# A nanobody interface on N-(5'-phosphoribosyl)anthranilate isomerase

An arginine in a loop rich in proline and tyrosine marked this site on the target, bacterial N-(5'-phosphoribosyl)anthranilate isomerase. All structures were modeled and all binding outcomes predicted from them, not measured.

Target sequence: MNVRVKICGITRRQDAEHAIACGADALGLVFYPGSPRYVELEAACRLVEGLPPFVSLVGLFVNADAETIRRTAAACRLDLVQLHGDESPEDCRLPGLKVIKALRVRDRQSLQRVDDYRVDGLLLDAWCPESYGGTGKTFDWELAAGLARRRPLILAGGLNPDNVAEAVRRVAPFAVDVSSGVESSPGIKDPAKVAAFIANARKNAPAEDGVGGGVNC

Starting nanobody, numbered sequentially rather than by an antibody scheme: EVQLVESGGGVVQPGGSLRLSCAASGFTFSDYPMYWYRQAAGIERELIASITRSGSIYYVKSVKGRFTISRDNSENTMYLQMNSLRAEDTGLYYCATVGPRNTSLISPDHWGQGTLVTVSS

Modelled complex:
């Protein structure tokens, strides 16, 4: 079980460095001004300057035009772009860029047309802790697991260190994504929560964890 | 407790002007971004303008050049000056901000009650 982990909503260099040191596969930068985690383009470029290879930089956009997306991706040398708004399948056709399309569970229209999205990954922004709080609403595990079998699925929305292991077991996603679930305040990561999230996302491989309580290897 | 109160809405003819205010309390206003959203009938709220704590400003394309957002940190108040109003600008206008427990990646979590702007031809 080799799930990838994306830490989204990075606004500070120290949080990027810590996430990488903990083994994050991707960092998300939010270029949508309506987001509490918004980062200005020049600040984002300074933030990512000199980060090591093998970590993907993902820029998040909401209903931005293609020219804006391409300029931003070039300036910050983004590896992927994530479209998190009401973008149509046609809007997601960005030659030369790797694209993630975010789908919301309540957006039945986009979910019904999921196969029209010819993108490199799908992000399901629908994990809701309500399934753990007894609110009478439950997350549709079968929908998420079914989609994960067909497409590179990134599971997001309400994930945290306490629920990510179960989400990975039930959905078997390509990746998990987290933002507020590892923060001390909006846009400020909590180092201990980031470390725990990444560790817990990978803890429950089919092979046994440590024999006799804590053996290394 | 975070409170946001909008005022200044009303009825205006096309081409007219209105100035909206958002009085904020219950948080350190200068430390947080502020937002204006608009909701036309039957449509979800849309972001139309934002201002960061450092003063960086965003406008959606449909209002850029006609609307001006500003904030006065000494009065804990945000403003929206709306000029050259069009029928399409009719709707409820909400001010918004983020609280310390915000969980949404792309939206604020504290909202005012809204002030109605009607542009009648």
């Amino acid at each position: 079980m080799n799930v990838r982990v994306k830490i989204c909503g990075i606004t500070r260099r120290q949080d990027a460095e810590h996430a990488i040191a903990c083994g994050a596969d991707a960092l998300g930068l939010v270029f949508y001004p309506g987001s509490p985690r918004y980062v200005e383009l020049e600040a984002a470029c300074r933030l990512v300057e000199g980060l090591p290879p093998f970590v993907s930089l993902v820029g998040l956009f909401v209903n931005a035009d293609a020219e804006t997306i391409r300029r931003t991706a070039a300036a910050c040398r983004l590896d992927l772009v994530q479209l998190h708004g009401d973008e149509s399948p046609e809007d997601c056709r960005l030659p030369g860029l790797k694209v993630i399309k975010a789908l919301r569970v309540r957006d039945r229209q986009s979910l019904q047309r999921v196969d029209d999205y010819r993108v490199d990954g799908l992000l399901l922004d629908a994990w809701c802790p309500e399934s753990y709080g007894g609110t009478g609403k439950t997350f549709d595990w079968e929908l998420a697991a079914g989609l994960a079998r067909r497409r590179p699925l990134i599971l997001a929305g309400g994930l945290n260190p306490d629920n990510v292991a179960e989400a990975v077991r039930r959905v078997a996603p390509f990746a998990v994504d987290v933002s507020s679930g590892v923060e001390s305040s909006p846009g400020i990561k909590d180092p201990a929560k980031v470390a725990a999230f990444i560790a817990n996302a990978r803890k429950n491989a089919p092979a046994e964890d440590g024999v006799g309580g804590g053996v290394n290897c | 407790e975070v409170q946001l109160v909008e005022s200044g809405g009303g009825v205006v003819q096309p081409g007219g002007s209105l100035r909206l205010s958002c009085a904020a309390s219950g948080f350190t206003f200068s430390d947080y971004p502020m937002y204006w959203y608009r909701q036309a009938a039957g449509i979800e709220r849309e972001l139309i303008a934002s201002i960061t704590r450092s003063g960086s400003i965003y406008y959606v394309k449909s209002v850029k050049g006609r609307f001006t957002i500003s904030r006065d940190n000494s009065e804990n108040t945000m403003y929206l000056q709306m000029n050259s109003l069009r029928a399409e600008d009719t709707g409820l206008y909400y001010c918004a901000t983020v609280g310390p427990r915000n969980t949404s990646l792309i939206s604020p979590d504290h909202w005012g009650q809204g002030t109605l702007v009607t542009v009648s031809s």

Each trial altered the template, the best design at that point. Changes were carried forward only where stated.

## CDR1 and CDR2 along the proline-rich loop

Trial 1 made Y35W/S107M. Binder Tyr35 had rested on target Gly34, while Ser107 grazed target Gly34 and Pro36. The pair was predicted to strengthen binding and entered the template. Trp35 covered target Gly34 and Pro36 and hydrogen-bonded to the Pro33 backbone, while Met107 stayed peripheral. The indole's broad face and NH donor probably suited this loop, although the two changes were not separated.

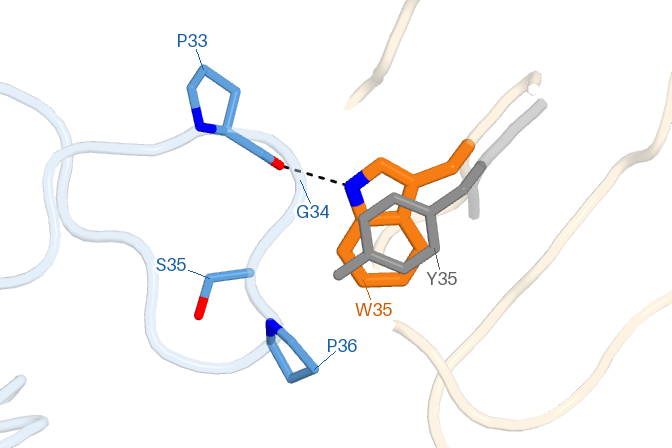
Y35W beside target Pro33 to Pro36, with the old side chain gray, the new one orange and target residues blue. The close-ups each come from a single predicted structure, whose polar contacts are dashed; some don't hold up in repeat predictions, and the text doesn't count them.

In trial 2, T52V replaced a binder threonine lying against target Tyr38. It was computed to be unfavorable. Valine hardly reached that ring, and hydrogen bonds from binder Ser56 to target Glu40 and from the binder's Asn102 backbone to target Arg37 disappeared. New packing against target prolines apparently did not compensate.

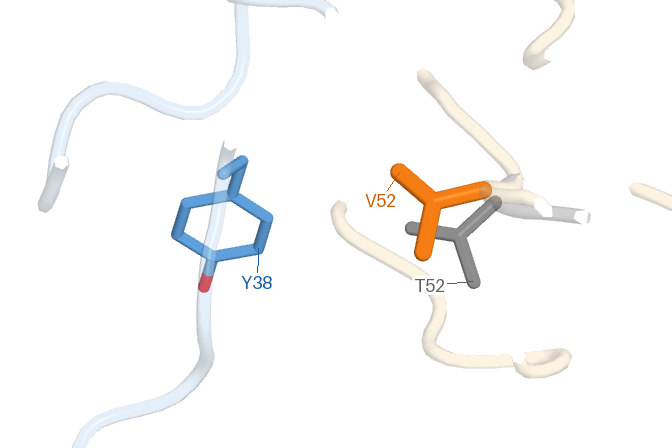
T52V near target Tyr38, with the old binder laid onto the new pose.

Trial 3, S56G, removed the binder hydroxyl that bonded to target Glu40. Predicted binding weakened. Glycine only skimmed the glutamate, suggesting that the carboxylate benefited from a donor here.

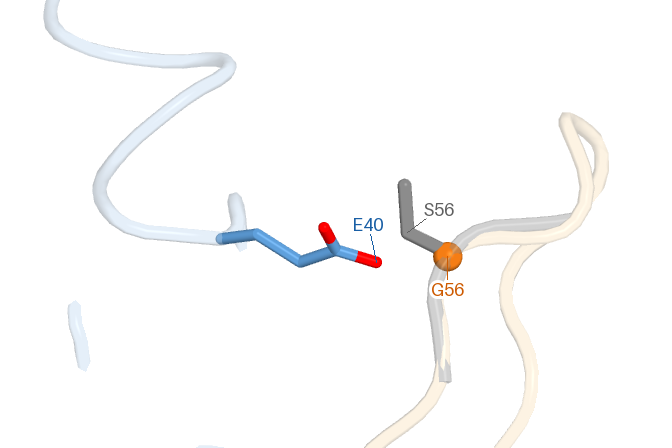
S56G near target Glu40, with the old binder laid onto the new pose.

Trial 4 combined W35Y/R101T. Binder Trp35 had engaged target Pro33, Gly34 and Pro36, whereas Arg101 had no lasting partner. The combination was computed to be unfavorable. Tyr35 retained only the Gly34 contact and Thr101 found none, making loss of the indole the likelier cause.

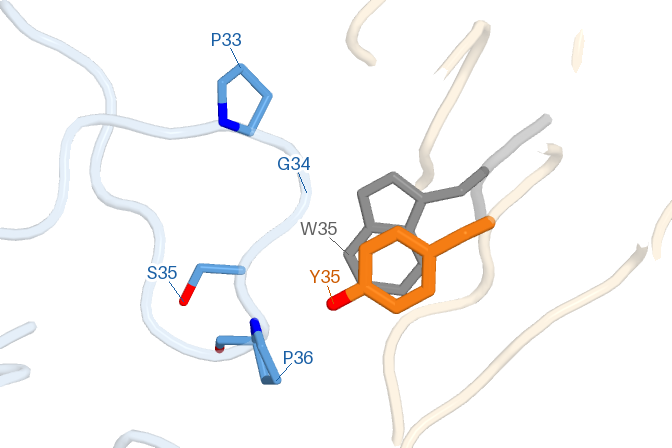
W35Y against target Pro33, Gly34, Ser35 and Pro36.

In trial 5, T52V/Y58K changed binder residues that had leaned on target Tyr38 and Pro33, respectively. Binding was predicted to strengthen, and this became the template. Val52 lay against Tyr38, while Lys58 ran along Pro33 and Tyr38 to form a salt bridge with target Glu40. Binder Arg53 and Ser54 gained hydrogen bonds to the target's Pro186 backbone and Glu40, respectively. Since T52V alone had been unfavorable, lysine probably supplied the gain or made valine useful, its hydrocarbon stem suiting the rings and its charge the acid.

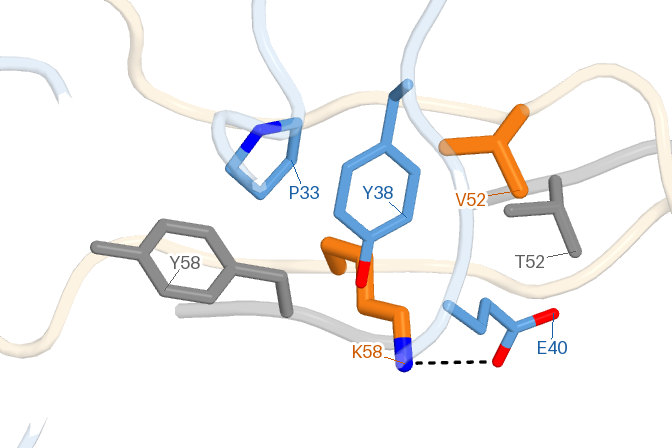
T52V/Y58K among target Pro33, Tyr38 and Glu40.

## Around target Gly34 and Pro36

Trial 6 introduced G99P/P108N into CDR3. Binder Gly99 had brushed target Pro186, and Pro108 had lightly met target Gly34 and Pro36. The pair was computed to be strongly unfavorable. No reliable pose emerged, and those faint contacts could not explain the loss. Adding one proline and removing another may have distorted the binder loop.

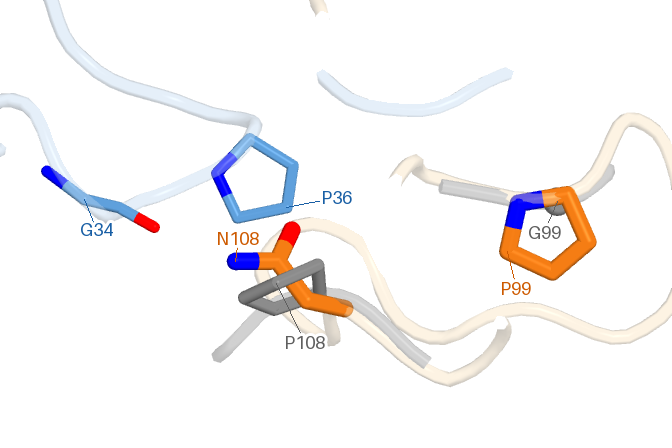
G99P/P108N laid onto the earlier pose, near target Gly34 and Pro36.

Trial 7, W35Y/K58Y, withdrew the binder's indole from target Pro33, Gly34 and Pro36, and its lysine from Pro33, Tyr38 and Glu40. Predicted binding weakened greatly. Tyr35 touched only Gly34, with a hydrogen bond to its backbone, and Tyr58 only Pro33. Binder Val52, Arg53 and Ser54 also lost contacts, suggesting damage to both the CDR1 and CDR2 patches.

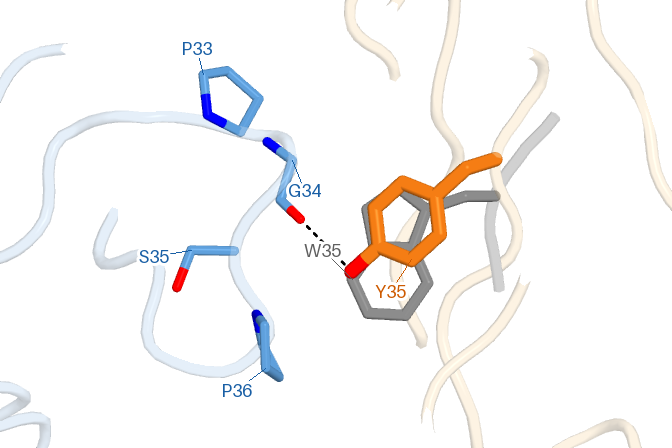
W35Y alongside target Pro33 to Pro36.

W35R/S56R followed in trial 8, replacing the binder tryptophan on the proline-rich loop and the serine bonded to target Glu40. It was computed to be highly unfavorable, and the binder could not be placed with confidence. Arginine may have been a poor substitute for a rigid ring at 35, or too bulky at 56 despite the nearby negative charge.

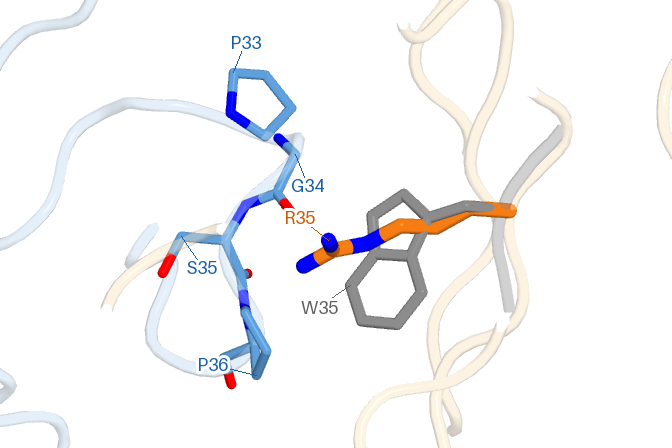
W35R laid onto the earlier pose, beside target Pro33 to Pro36.

Trial 9 made W35Y/V52T, exchanging the same tryptophan and the binder valine resting on target Tyr38. A large weakening of binding was predicted. Tyr35 kept only target Gly34, Thr52 lost steady contact, and binder Arg53 and Ser54 lost their hydrogen bonds. Lys58 also stopped packing against target Glu40, so valine may have helped organize CDR2 once lysine was present.

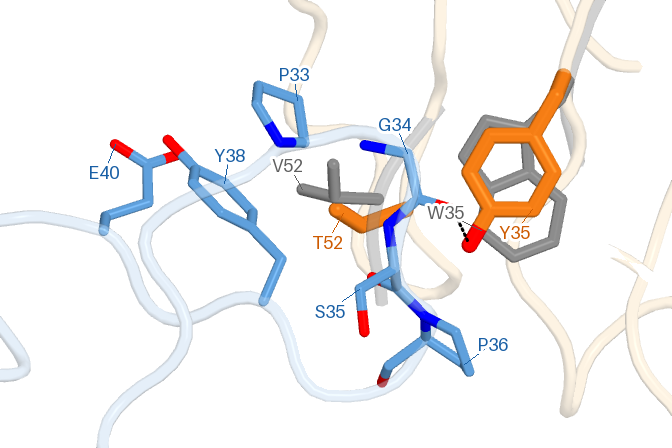
W35Y/V52T with target Pro33 to Pro36, Tyr38 and Glu40.

## The pocket at target Val62 and the Glu40 flank

In trial 10, I106W enlarged the binder isoleucine nestled among target Tyr32, Val62 and His84. The change was computed to be very unfavorable. It gave no dependable pose, plausibly because an indole exceeded the room in this pocket.

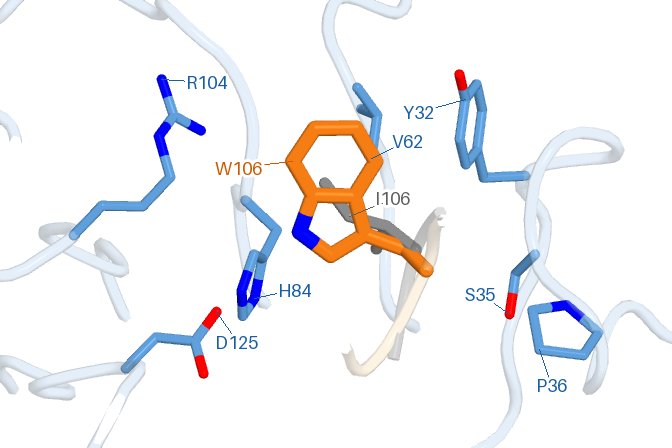
I106W with target residues including Tyr32, Val62 and His84.

Trial 11 paired I57T/K58Y. Binder Ile57 had no regular target contact, while Lys58 had spanned target Pro33, Tyr38 and Glu40. The pair was predicted to weaken binding. Thr57 remained unengaged and Tyr58 reached only Pro33. As in trial 7, contacts from binder Val52, Arg53 and Ser54 vanished with the salt bridge, suggesting that lysine supported its neighbors.

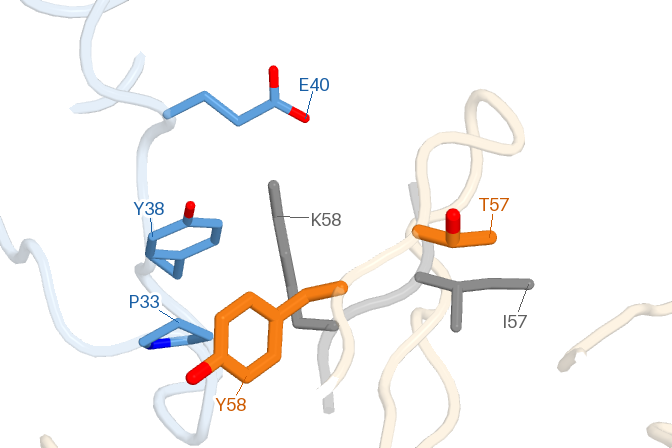
I57T/K58Y near target Pro33, Tyr38 and Glu40.

Trial 12, V52A/I106P, altered the binder's contact with target Tyr38 and its insertion among Tyr32, Val62 and His84. Predicted binding fell sharply, and the pose was uncertain. Both replacements offered less hydrophobic surface, and proline may also have bent CDR3, but their effects could not be separated.

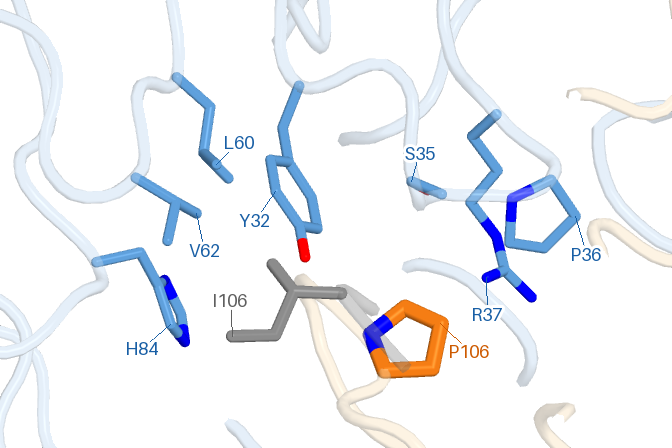
I106P amid target residues including Tyr32, Leu60, Val62 and His84.

## The CDR1 edge

In trial 13, Y32Q replaced the binder's own Tyr32, which had no persistent target contact. It was computed to be favorable and joined the template. Gln32 was equally unengaged, but binder Ser50 gained a hydrogen bond to the target's Pro33 backbone. The benefit may have been indirect, since contacts at position 32 did not explain it.

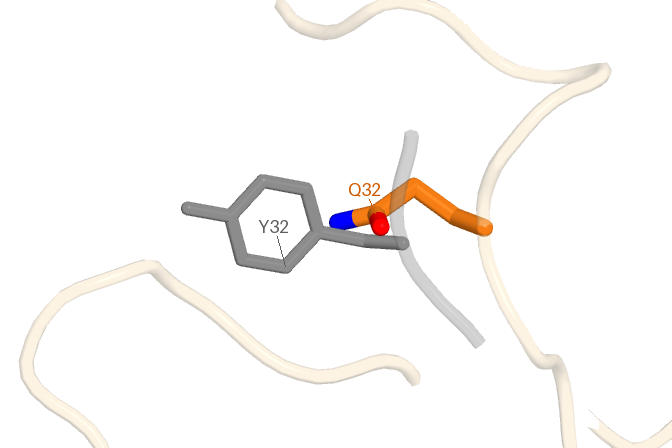
Y32Q on the binder, with no target residue close enough to draw.

## CDR3 at target Arg37 and the pocket

Trial 14 made S104F/I106R. Binder Ser104 had formed a backbone hydrogen bond to target Arg37, and Ile106 had occupied the target's Val62 pocket. The pair was predicted to weaken binding severely. No trustworthy pose resulted. Burying a charge at 106 was a plausible cause, as was crowding by phenylalanine.

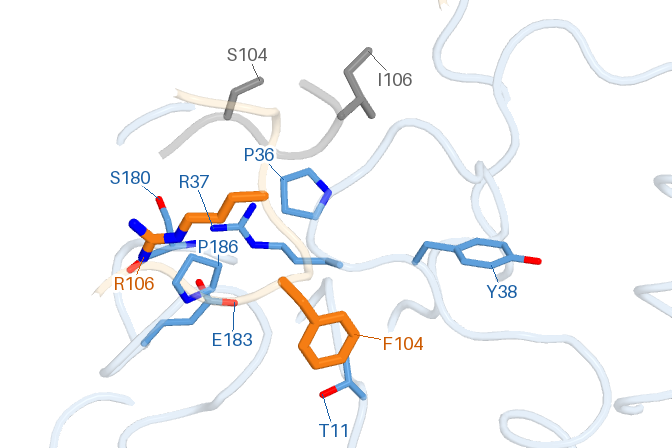
S104F/I106R laid onto the earlier pose, near target Pro36, Arg37, Tyr38 and Ser180.

Trial 15 introduced R53W/N102V. In this template, binder Arg53 had hydrogen-bonded to the target's Pro36 backbone, while Asn102 held target Arg37 through both backbone and side chain. The computed effect was strongly unfavorable. The complex could not be modeled reliably, perhaps because the hydrophobic replacements could not reproduce those polar links.

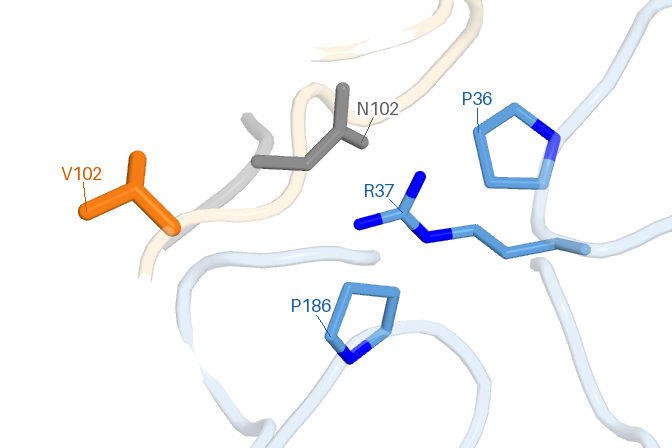
N102V laid onto the earlier pose, beside target Pro36, Arg37 and Pro186.

Trial 16 applied I106W to the template carrying Gln32, again replacing the isoleucine against target Tyr32, Val62 and His84. Much weaker binding was predicted. The pose was again unresolved, consistent with a pocket too tight for tryptophan.

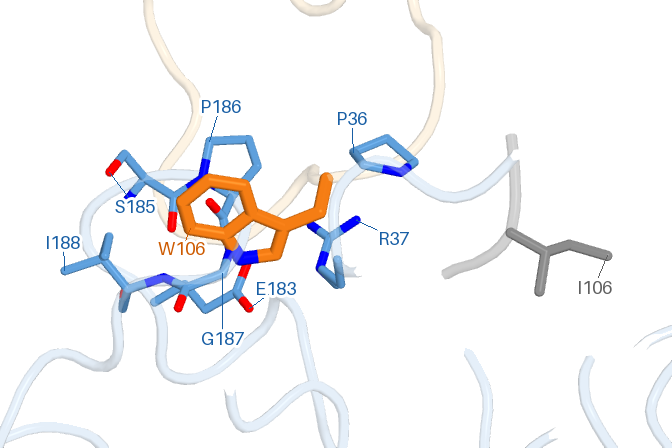
I106W laid onto the earlier pose, with target Pro36, Arg37, Ser185 and Pro186.

## The whole interface

The best design came from trial 13 and carried Y32Q/Y35W/T52V/Y58K/S107M. It was predicted to bind far more strongly than the starting nanobody, with a confidently modeled interface.

Final sequence: EVQLVESGGGVVQPGGSLRLSCAASGFTFSDQPMWWYRQAAGIERELIASIVRSGSIKYVKSVKGRFTISRDNSENTMYLQMNSLRAEDTGLYYCATVGPRNTSLIMPDHWGQGTLVTVSS

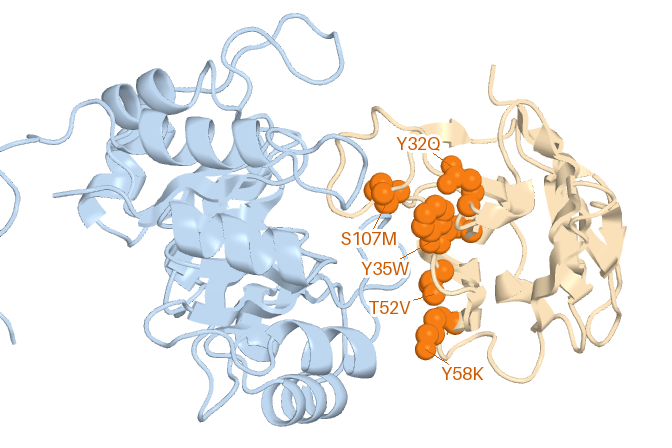
The final complex, with the target pale blue, the binder pale orange and side chains differing from the start as orange spheres.

The predictions favored a broad aromatic donor, tryptophan, at binder position 35 over target Pro33 to Pro36. In CDR2 they favored Lys58 and the small donors Ser54 and Ser56 around target Glu40, with Val52 on target Tyr38 only in the company of that lysine. Glutamine was preferred to tyrosine at binder position 32. In CDR3, the favored design kept Asn102 and the Ser104 backbone bonded to target Arg37, aliphatic Leu105 against target Cys8 and Leu60, and Ile106 among target Tyr32, Val62 and His84.

The predictions disfavored tryptophan at binder position 106 and glycine at 56. On the less direct evidence of paired changes, they also argued against proline or arginine at 106, tyrosine or arginine at 35, tyrosine at 58, hydrophobic residues at 53 and 102, and rearranged prolines in CDR3.